Substitutions in a minibinder against a Dinghuibacter CRP-like protein

The starting design was a three-helix, 67-residue minibinder directed at a CRP-like cAMP-binding protein from Dinghuibacter, possibly a single domain of it. All structures and binding effects are model predictions, and experiments might show otherwise.

Target: MNDFFNTINDIVPLAKEVQMALAKTIRILRLERGQPWIREGDSAHHLAFISEGYLRKYRLREGREVTEGFYFDNAFAADLPPVLTGRPVRCSLVAMERTELFLLPYAVLGMLARDHPSIEHLVRTLVERDFIAWYYRYMELLTTPLPERYVQFVQDHPLVLERAEARHVATFLGMTNQQFSRARAGHA

Starting design: MDDDFPDEDKKDYVRFFASMFRVYMPYLSPELRKFMDFLLKVMKSIASSDDEDINEEFDELRRRAKR

This is the structural model for those sequences.
Amino acid sequence: MNDFFNTINDIVPLAKEVQMALAKTIRILRLERGQPWIREGDSAHHLAFISEGYLRKYRLREGREVTEGFYFDNAFAADLPPVLTGRPVRCSLVAMERTELFLLPYAVLGMLARDHPSIEHLVRTLVERDFIAWYYRYMELLTTPLPERYVQFVQDHPLVLERAEARHVATFLGMTNQQFSRARAGHA
Amino acid sequence: MDDDFPDEDKKDYVRFFASMFRVYMPYLSPELRKFMDFLLKVMKSIASSDDEDINEEFDELRRRAKR
């Protein structure tokens, strides 16, 4: 719980009564390695804070898994477009190790945001960060040659390489496993 | 060498990009919307100038971002 509010405080300070109101909305979900939080086709109604473990977001493209994100402890995770639109989820989010989530109902966040500008600011910041991360990833995929993608990823996300499996980082970068291995072996 | 994932299906990725901009646009701050106009201009230049429907989609999104 302290890590949850410390993470939020880095975005926007919450008054104590707002913290208490937010804490009352939380439901704890525990997942074992390999268990999905969200499967493609589900309805999505929550944001999650990862108190322990990590989630991988992926989509199927022509029958292949393509990783779209890594969400580690002390971070927020969601598949936001379905949450925002009410449409079915097109990605899956799966626990890559034993994971604990604090689930936050999006509708309740909306109700709190009407009365508390700090909650409105928090939600807006989370949505904006998700959009920016999505935009930069797809810009990289469209414009950046493969060797440069690897170099930029190492510079920008060194901790992901320490924790995530190489095959999932490869699909995140739009590479085959062989291309990723060559980029890692030969980068300079 | 030419294993660039987007090159094989750029038009489909561009349409997906536009649909995601449309989803997020109402939730972005005015400051980020102004920045998004620049980003949409870059995406339009990358995507393809030949597809009239894609060009109109980006032009509409840019008009919305400027509001």
């Amino acid at each position: 719980m302290n890590d949850f509010f410390n993470t939020i405080n880095d975005i926007v300070p919450l008054a104590k009564e707002v913290q208490m109101a937010l804490a009352k909305t939380i439901r704890i979900l525990r997942l074992e390695r390999g268990q999905p939080w969200i499967r493609e086709g589900d309805s999505a109604h929550h944001l999650a804070f990862i108190s322990e473990g990590y989630l991988r977001k992926y989509r199927l493209r022509e029958g292949r898994e393509v990783t779209e994100g890594f969400y580690f402890d002390n971070a927020f995770a969601a598949d936001l477009p379905p949450v925002l639109t009410g449409r079915p989820v097109r990605c899956s989010l799966v626990a890559m190790e034993r994971t604990e989530l604090f689930l936050l109902p999006y509708a309740v966040l909306g109700m709190l945001a009407r009365d508390h500008p700090s909650i409105e600011h928090l939600v807006r910041t989370l949505v904006e960060r998700d959009f920016i991360a999505w935009y930069y990833r797809y810009m990289e995929l469209l414009t950046t040659p493969l060797p440069e993608r690897y170099v930029q990823f190492v510079q920008d996300h060194p901790l992901v390489l320490e924790r995530a499996e190489a095959r999932h980082v490869a699909t995140f970068l739009g590479m085959t496993n062989q291309q990723f291995s060559r980029a890692r072996a030969g980068h300079a | 060498m030419d294993d660039d994932f987007p090159d094989e299906d750029k038009k489909d990725y561009v349409r997906f990009f536009a649909s995601m901009f449309r989803v997020y646009m109402p939730y972005l701050s005015p400051e980020l919307r102004k920045f998004m106009d620049f980003l949409l201009k870059v995406m339009k230049s990358i995507a393809s100038s030949d597809d009239e429907d894609i060009n109109e989609e980006f032009d509409e999104l840019r008009r919305r971002a400027k509001r």

The binder's first helix lay along the target's aromatic F131, W134, Y135 and Y138 and reached a patch around target P81, L84 and V127. Its second helix covered target residues from E128 to T143. Each new design was compared with the best so far, called the working design.

Design 1. F16L, V23L and Y24F altered the first helix. F16 had rested on target W134 and Y138, V23 on target P81, L84 and T85, and Y24 among target L80, P81, L84, V127 and F131, with a hydrogen bond to D130. Carrying these substitutions, the binder was predicted to bind more weakly than the starting design, which was retained. The variant could not be placed reliably on the target, so the loss could not be traced to any contact.

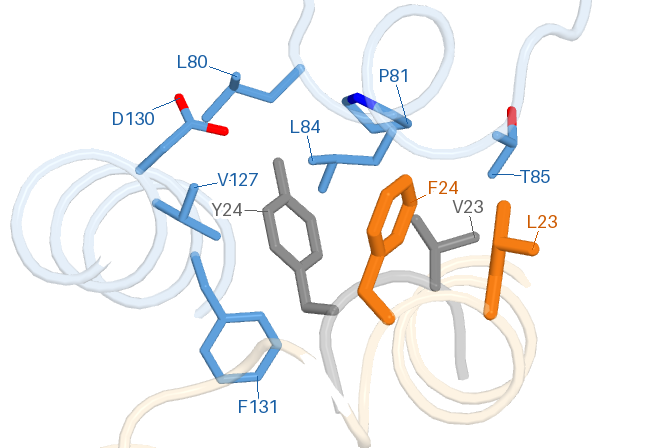
Y24F and V23L near target P81, L84 and D130, with the variant overlaid on the earlier placement (old side chains gray, new ones orange, target residues blue). In every panel, a dashed line is a polar contact in that particular model; some don't hold up in repeat predictions, and the text doesn't count them.

Design 2. S19E in the first helix and A65T in the third replaced residues with no persistent target contact. The pair raised predicted affinity and entered the working design. E19 formed a salt bridge with target R90, and binder D12 gained one with target R61, while T65 stayed clear of the target. Charge pairing may have helped, although neither substitution was tested alone.

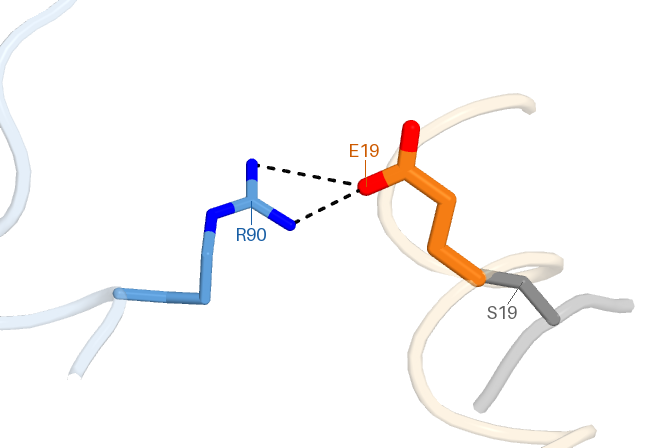
S19E beside target R90.

Design 3. E19D shortened the side chain that had paired with target R90. Here computed binding held about steady, and E19 was kept. D19 made no lasting contact, while binder F16 and V23 gained packing on target W134 and L84. The salt bridge therefore seemed dispensable, or easily compensated.

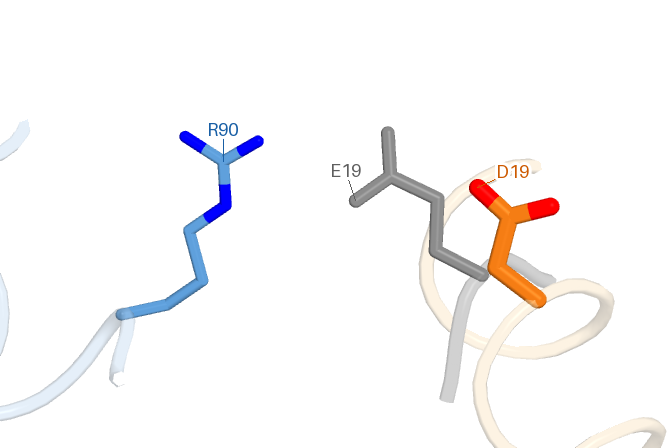
E19D beside target R90.

Design 4. F17M replaced a first-helix ring that lay against target W134, Y135 and Y138. Introduced into the working design, it produced a predicted gain in binding and was adopted. M17 met the same residues, and binder F21 and L39 gained contact with target Y135 and F131, respectively, although E19 lost its salt bridge. Flexible methionine probably fitted among the target's rings more easily, letting nearby side chains settle.

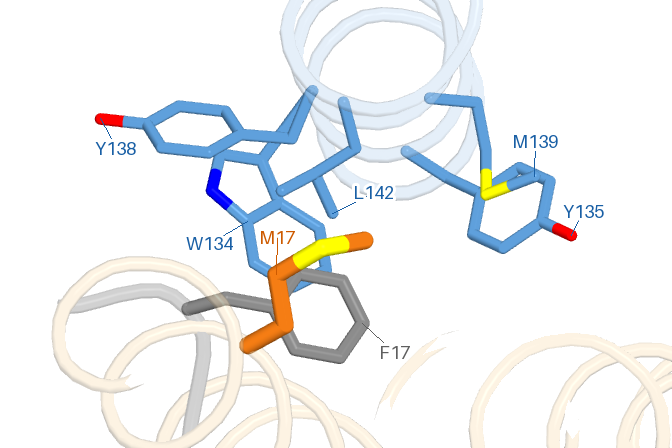
F17M among target W134, Y135 and Y138.

Design 5. Y13F and M17V in the first helix were combined with M43K in the second. Y13 had touched target Y138, L141 and L142, M17 target W134, Y135 and Y138, and M43 target Y135, M139 and L142. This combination greatly worsened predicted binding and was discarded. No dependable binding arrangement emerged. A lysine charge against a nonpolar surface and the short reach of valine were both plausible, unseparated causes.

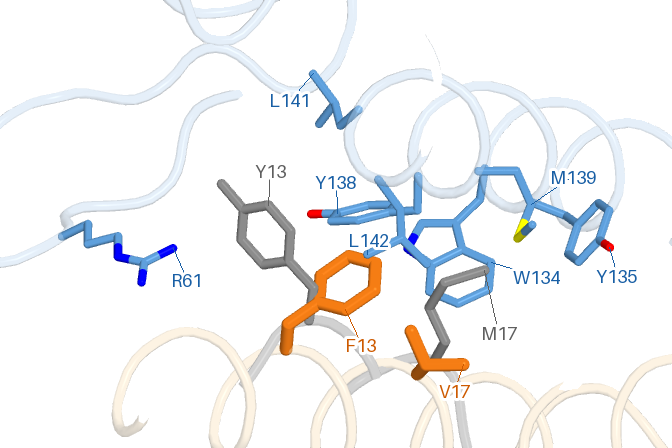
Y13F and M17V near target W134, Y138 and L142.

Design 6. D9S, F16Y and Y24F all fell in the first helix. D9 had formed a salt bridge with target R61, F16 had touched target R90, W134 and Y138, and Y24 had hydrogen-bonded to target D130. Applied to the working design, the set disfavored binding in the model and was dropped. S9 lost contact, Y16 retained W134 and Y138, and F24 kept its nonpolar neighbors without the hydrogen bond. The lost polar interactions may together have outweighed the returning bridge between binder E19 and target R90.

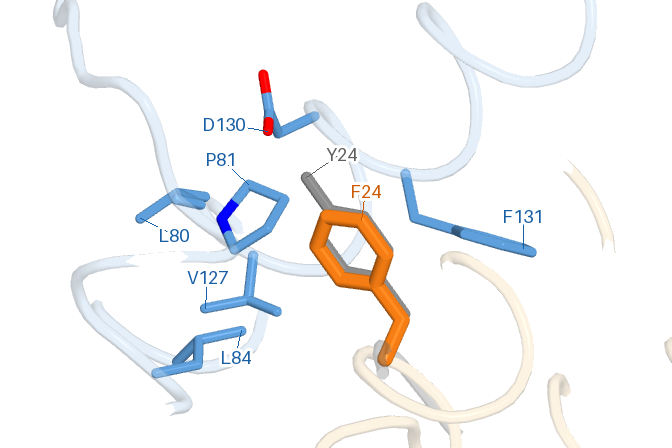
Y24F near target L84, D130 and F131.

Design 7. V14A and F21S shrank two first-helix residues. V14 had grazed target L142, whereas F21 had lain against target F131, W134 and Y135. The resulting interaction was predicted to be weaker than that of the working design, which stood. A14 lost contact, and S21 offered only a hydrogen bond to Y135, probably a poor exchange for nonpolar cover over the target's rings.

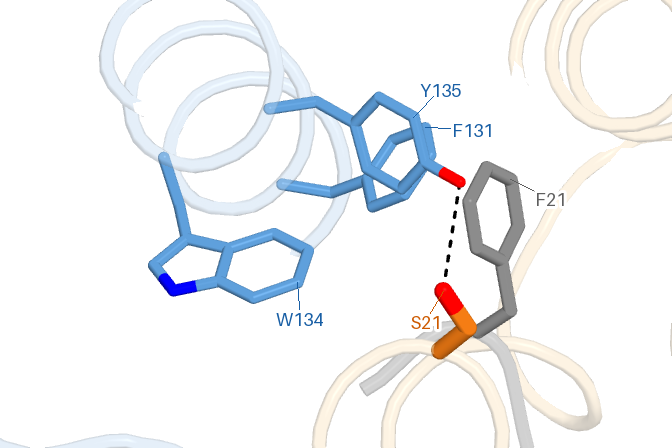
F21S facing target F131, W134 and Y135.

Design 8. L39V shortened a second-helix residue that had spanned target F131 and Y135. It lowered predicted affinity sharply and was set aside. V39 reached only Y135, binder I46 left target M139 and T143, and binder D9 lost its bridge to target R61. With these neighbors, the shorter side chain apparently disturbed the seating of the binder well beyond its own position.

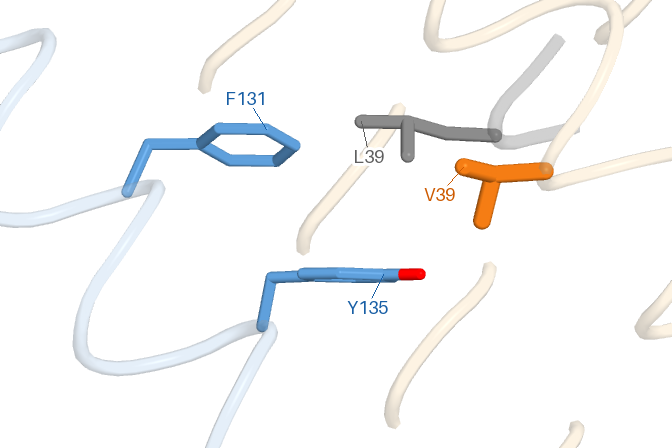
L39V beside target F131 and Y135.

Design 9. Y13M and F21I were combined with L39V. Y13 had contacted target Y138, L141 and L142, F21 target F131, W134 and Y135, and L39 target F131 and Y135. Here predicted binding rose, and all three substitutions were carried forward. M13 kept the tyrosine's partners, I21 touched only F131, and V39 only Y135. New contacts joined binder L32 to target F131, M36 to target Y135, and third-helix F58 to target L142. Since L39V alone had been costly, its effect evidently depended on context, and the slimmer residues at 13 and 21 may have allowed the helices to repack.

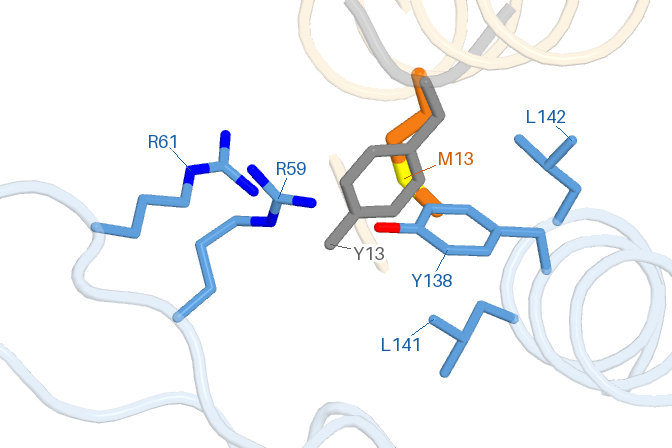
Y13M near target Y138, L141 and L142.

Design 10. Y27D altered the end of the first helix, where the tyrosine had covered target L84 and V127, and F58I replaced the ring lying on target L142 and T143. Together they produced a large loss in computed binding and were not kept. The variant's position on the target was uncertain. Aspartate would be ill suited to a nonpolar patch, but the branched isoleucine might also have contributed.

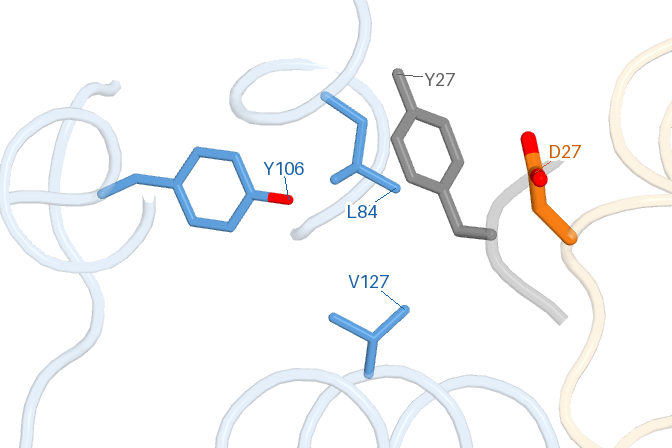
Y27D near target L84, Y106 and V127, with the variant overlaid on the earlier placement.

Design 11. Y24F, which removed the hydroxyl bonded to target D130, was paired with T65Q. By this stage T65 touched and hydrogen-bonded to target Y135 and Y136. The pair left predicted binding about level, and the working design was unchanged. F24 preserved the ring's packing, Q65 bonded to Y135 and touched target M139, and binder R62 gained a hydrogen bond to the backbone of target T143. The hydroxyl at 24 thus appeared nonessential here, though the new contacts could have masked a cost.

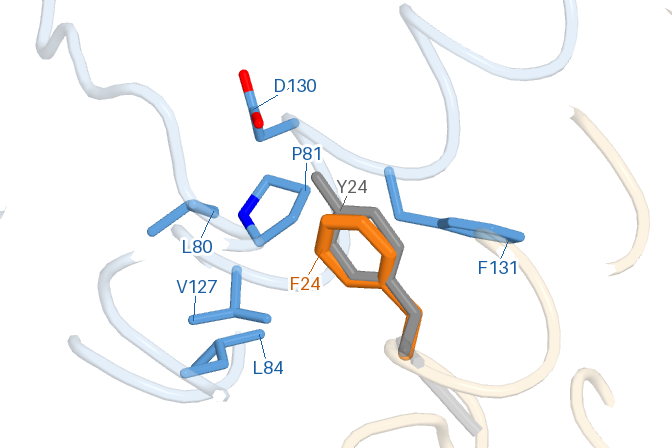
Y24F among target L80, P81, L84, V127, D130 and F131.

Design 12. V14T added polarity where the first helix met target L142, and M36L replaced a second-helix residue spanning target F131 and Y135. In the model, the pair strongly disfavored binding, and it was dropped. T14 only brushed L142, L36 retained just F131, and binder F58 and L61 came away from the target. Poorer nonpolar fit at either substituted site may have displaced the third helix.

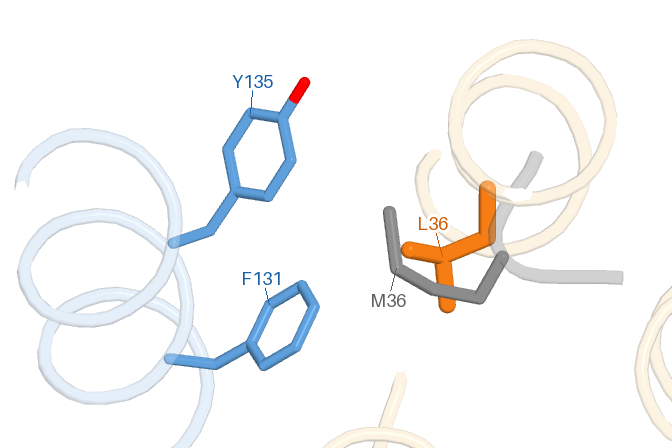
M36L beside target F131 and Y135.

Design 13. F5Y in the N-terminal loop accompanied K10L and F16M in the first helix. F5 had touched target L141, K10 had lain on target L142 and hydrogen-bonded to its backbone, and F16 had met target W134 and Y138. With these substitutions, the binder formed a weaker predicted interaction, so the working design remained. Y5 lost contact, L10 made only a glancing approach to L142, and M16 kept only Y138. The cost may have been shared among all three sites.

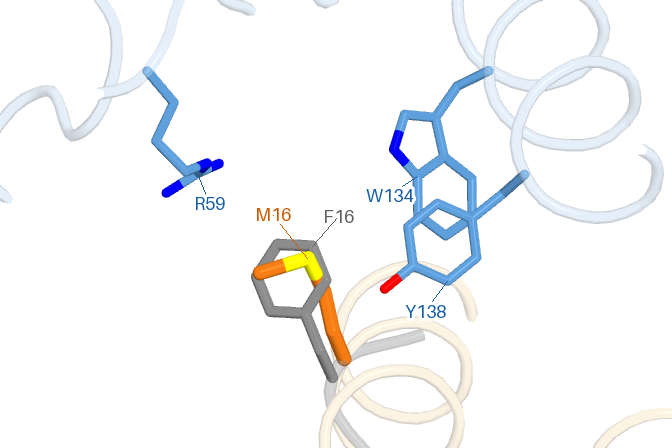
F16M near target R59, W134 and Y138.

Design 14. D4W replaced a loop residue that had formed a salt bridge with target R149, and M13V shortened the side chain on target Y138, L141 and L142. Predicted affinity was essentially unchanged, and neither was adopted. W4 merely skimmed target G174, and V13 no longer reached L141. A new bridge between binder E8 and target R61 may have offset these losses.

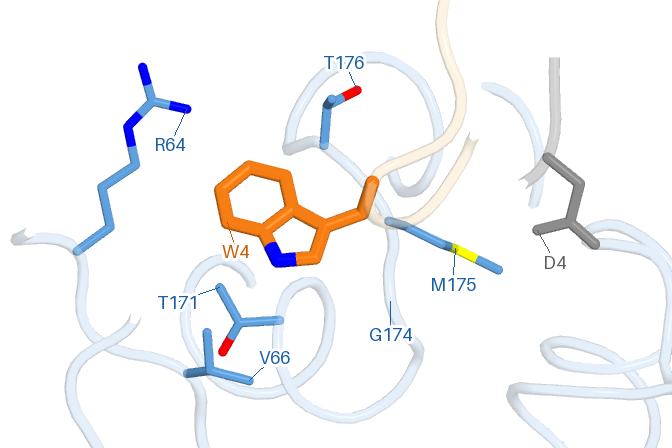
D4W near target T171, G174 and M175, with the earlier binder overlaid on the new placement.

Design 15. M20T replaced a first-helix residue touching target P81 and W134, and F58L the ring on target L142 and T143. Here modelled binding increased, and both joined the working design. T20 kept W134, L58 lightly touched target M139, L142 and T143, and binder I21 gained W134. Reduced bulk may have let the first helix settle, but the contacts did not clearly explain the gain.

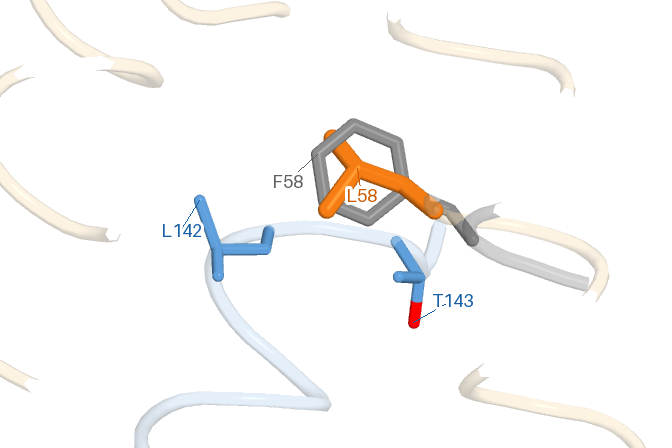
F58L beside target L142 and T143.

Design 16. D7N and F16E altered the first helix, where D7 had no regular partner and F16 lay on target R59, W134 and Y138. They produced no net change in predicted binding and were not carried forward. N7 remained free, while E16 formed salt bridges with target R59 and R61. Position 16 bordered both aromatic and basic residues, so charge pairing plausibly replaced ring packing.

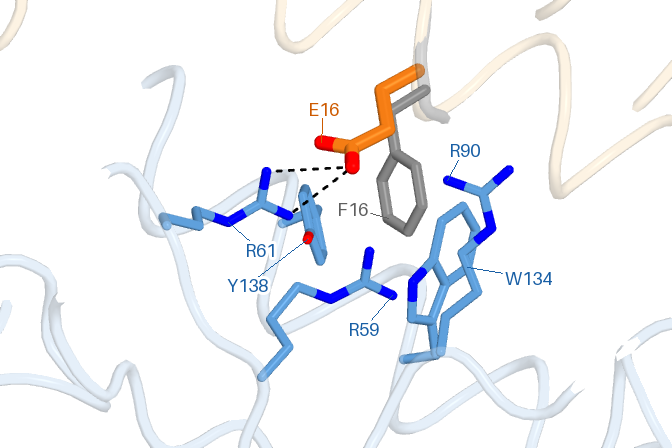
F16E near target R59, R61, W134 and Y138.

Design 17. Y27E replaced the ring on target L84 and V127, and F35L a second-helix residue that had grazed target Y135. The pair worsened predicted binding and was discarded. E27 retained only V127, L35 lost contact, and binder K10 lost its hydrogen bond to target L142. As with aspartate, an acid at 27 probably covered this patch poorly, although neither acid was tested alone.

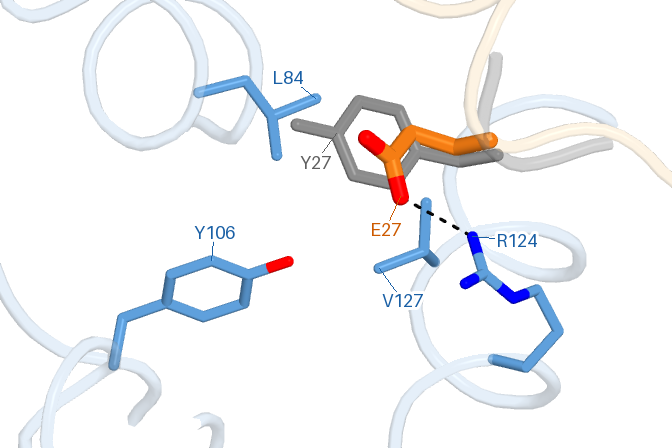
Y27E near target L84, R124 and V127.

Design 15 was the best overall, with a confidently modelled interface and far stronger predicted binding than the starting design. It carried Y13M, F17M, S19E, M20T, F21I, L39V, F58L and A65T.

Final design: MDDDFPDEDKKDMVRFMAETIRVYMPYLSPELRKFMDFVLKVMKSIASSDDEDINEELDELRRRTKR

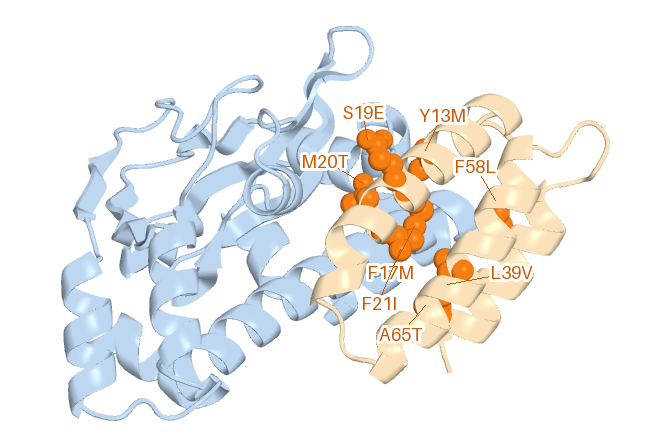
The final complex, with the target pale blue, the binder pale orange and side chains that differ from the start shown as orange spheres.

Overall, the predictions favored nonpolar cover of the target helix running from F131 to L142, supplied chiefly by binder positions 13, 17, 21, 32, 36 and 39. Flexible or aliphatic side chains served well against the target's rings: methionine at 13, 17 and 36, and isoleucine at 21. Of these, only methionine at 17 was shown to help by itself, and valine at 39 was favored only alongside the changes at 13 and 21. The target's L84 and V127 patch appeared to prefer aromatic rings at binder positions 24 and 27, while position 16 accepted either phenylalanine or a glutamate paired with target arginines.

Polar contacts bordered this core, including binder D9 with target R61, K10 with the backbone of target L142, S29 with target E128, R62 with target E148, and T65 with target Y135. The predictions disfavored designs with acids at 27, serine at 21, threonine at 14 or lysine at 43, each tested only in combination, and they cautioned against shortening leucine at 39 without adjusting the rest of the interface.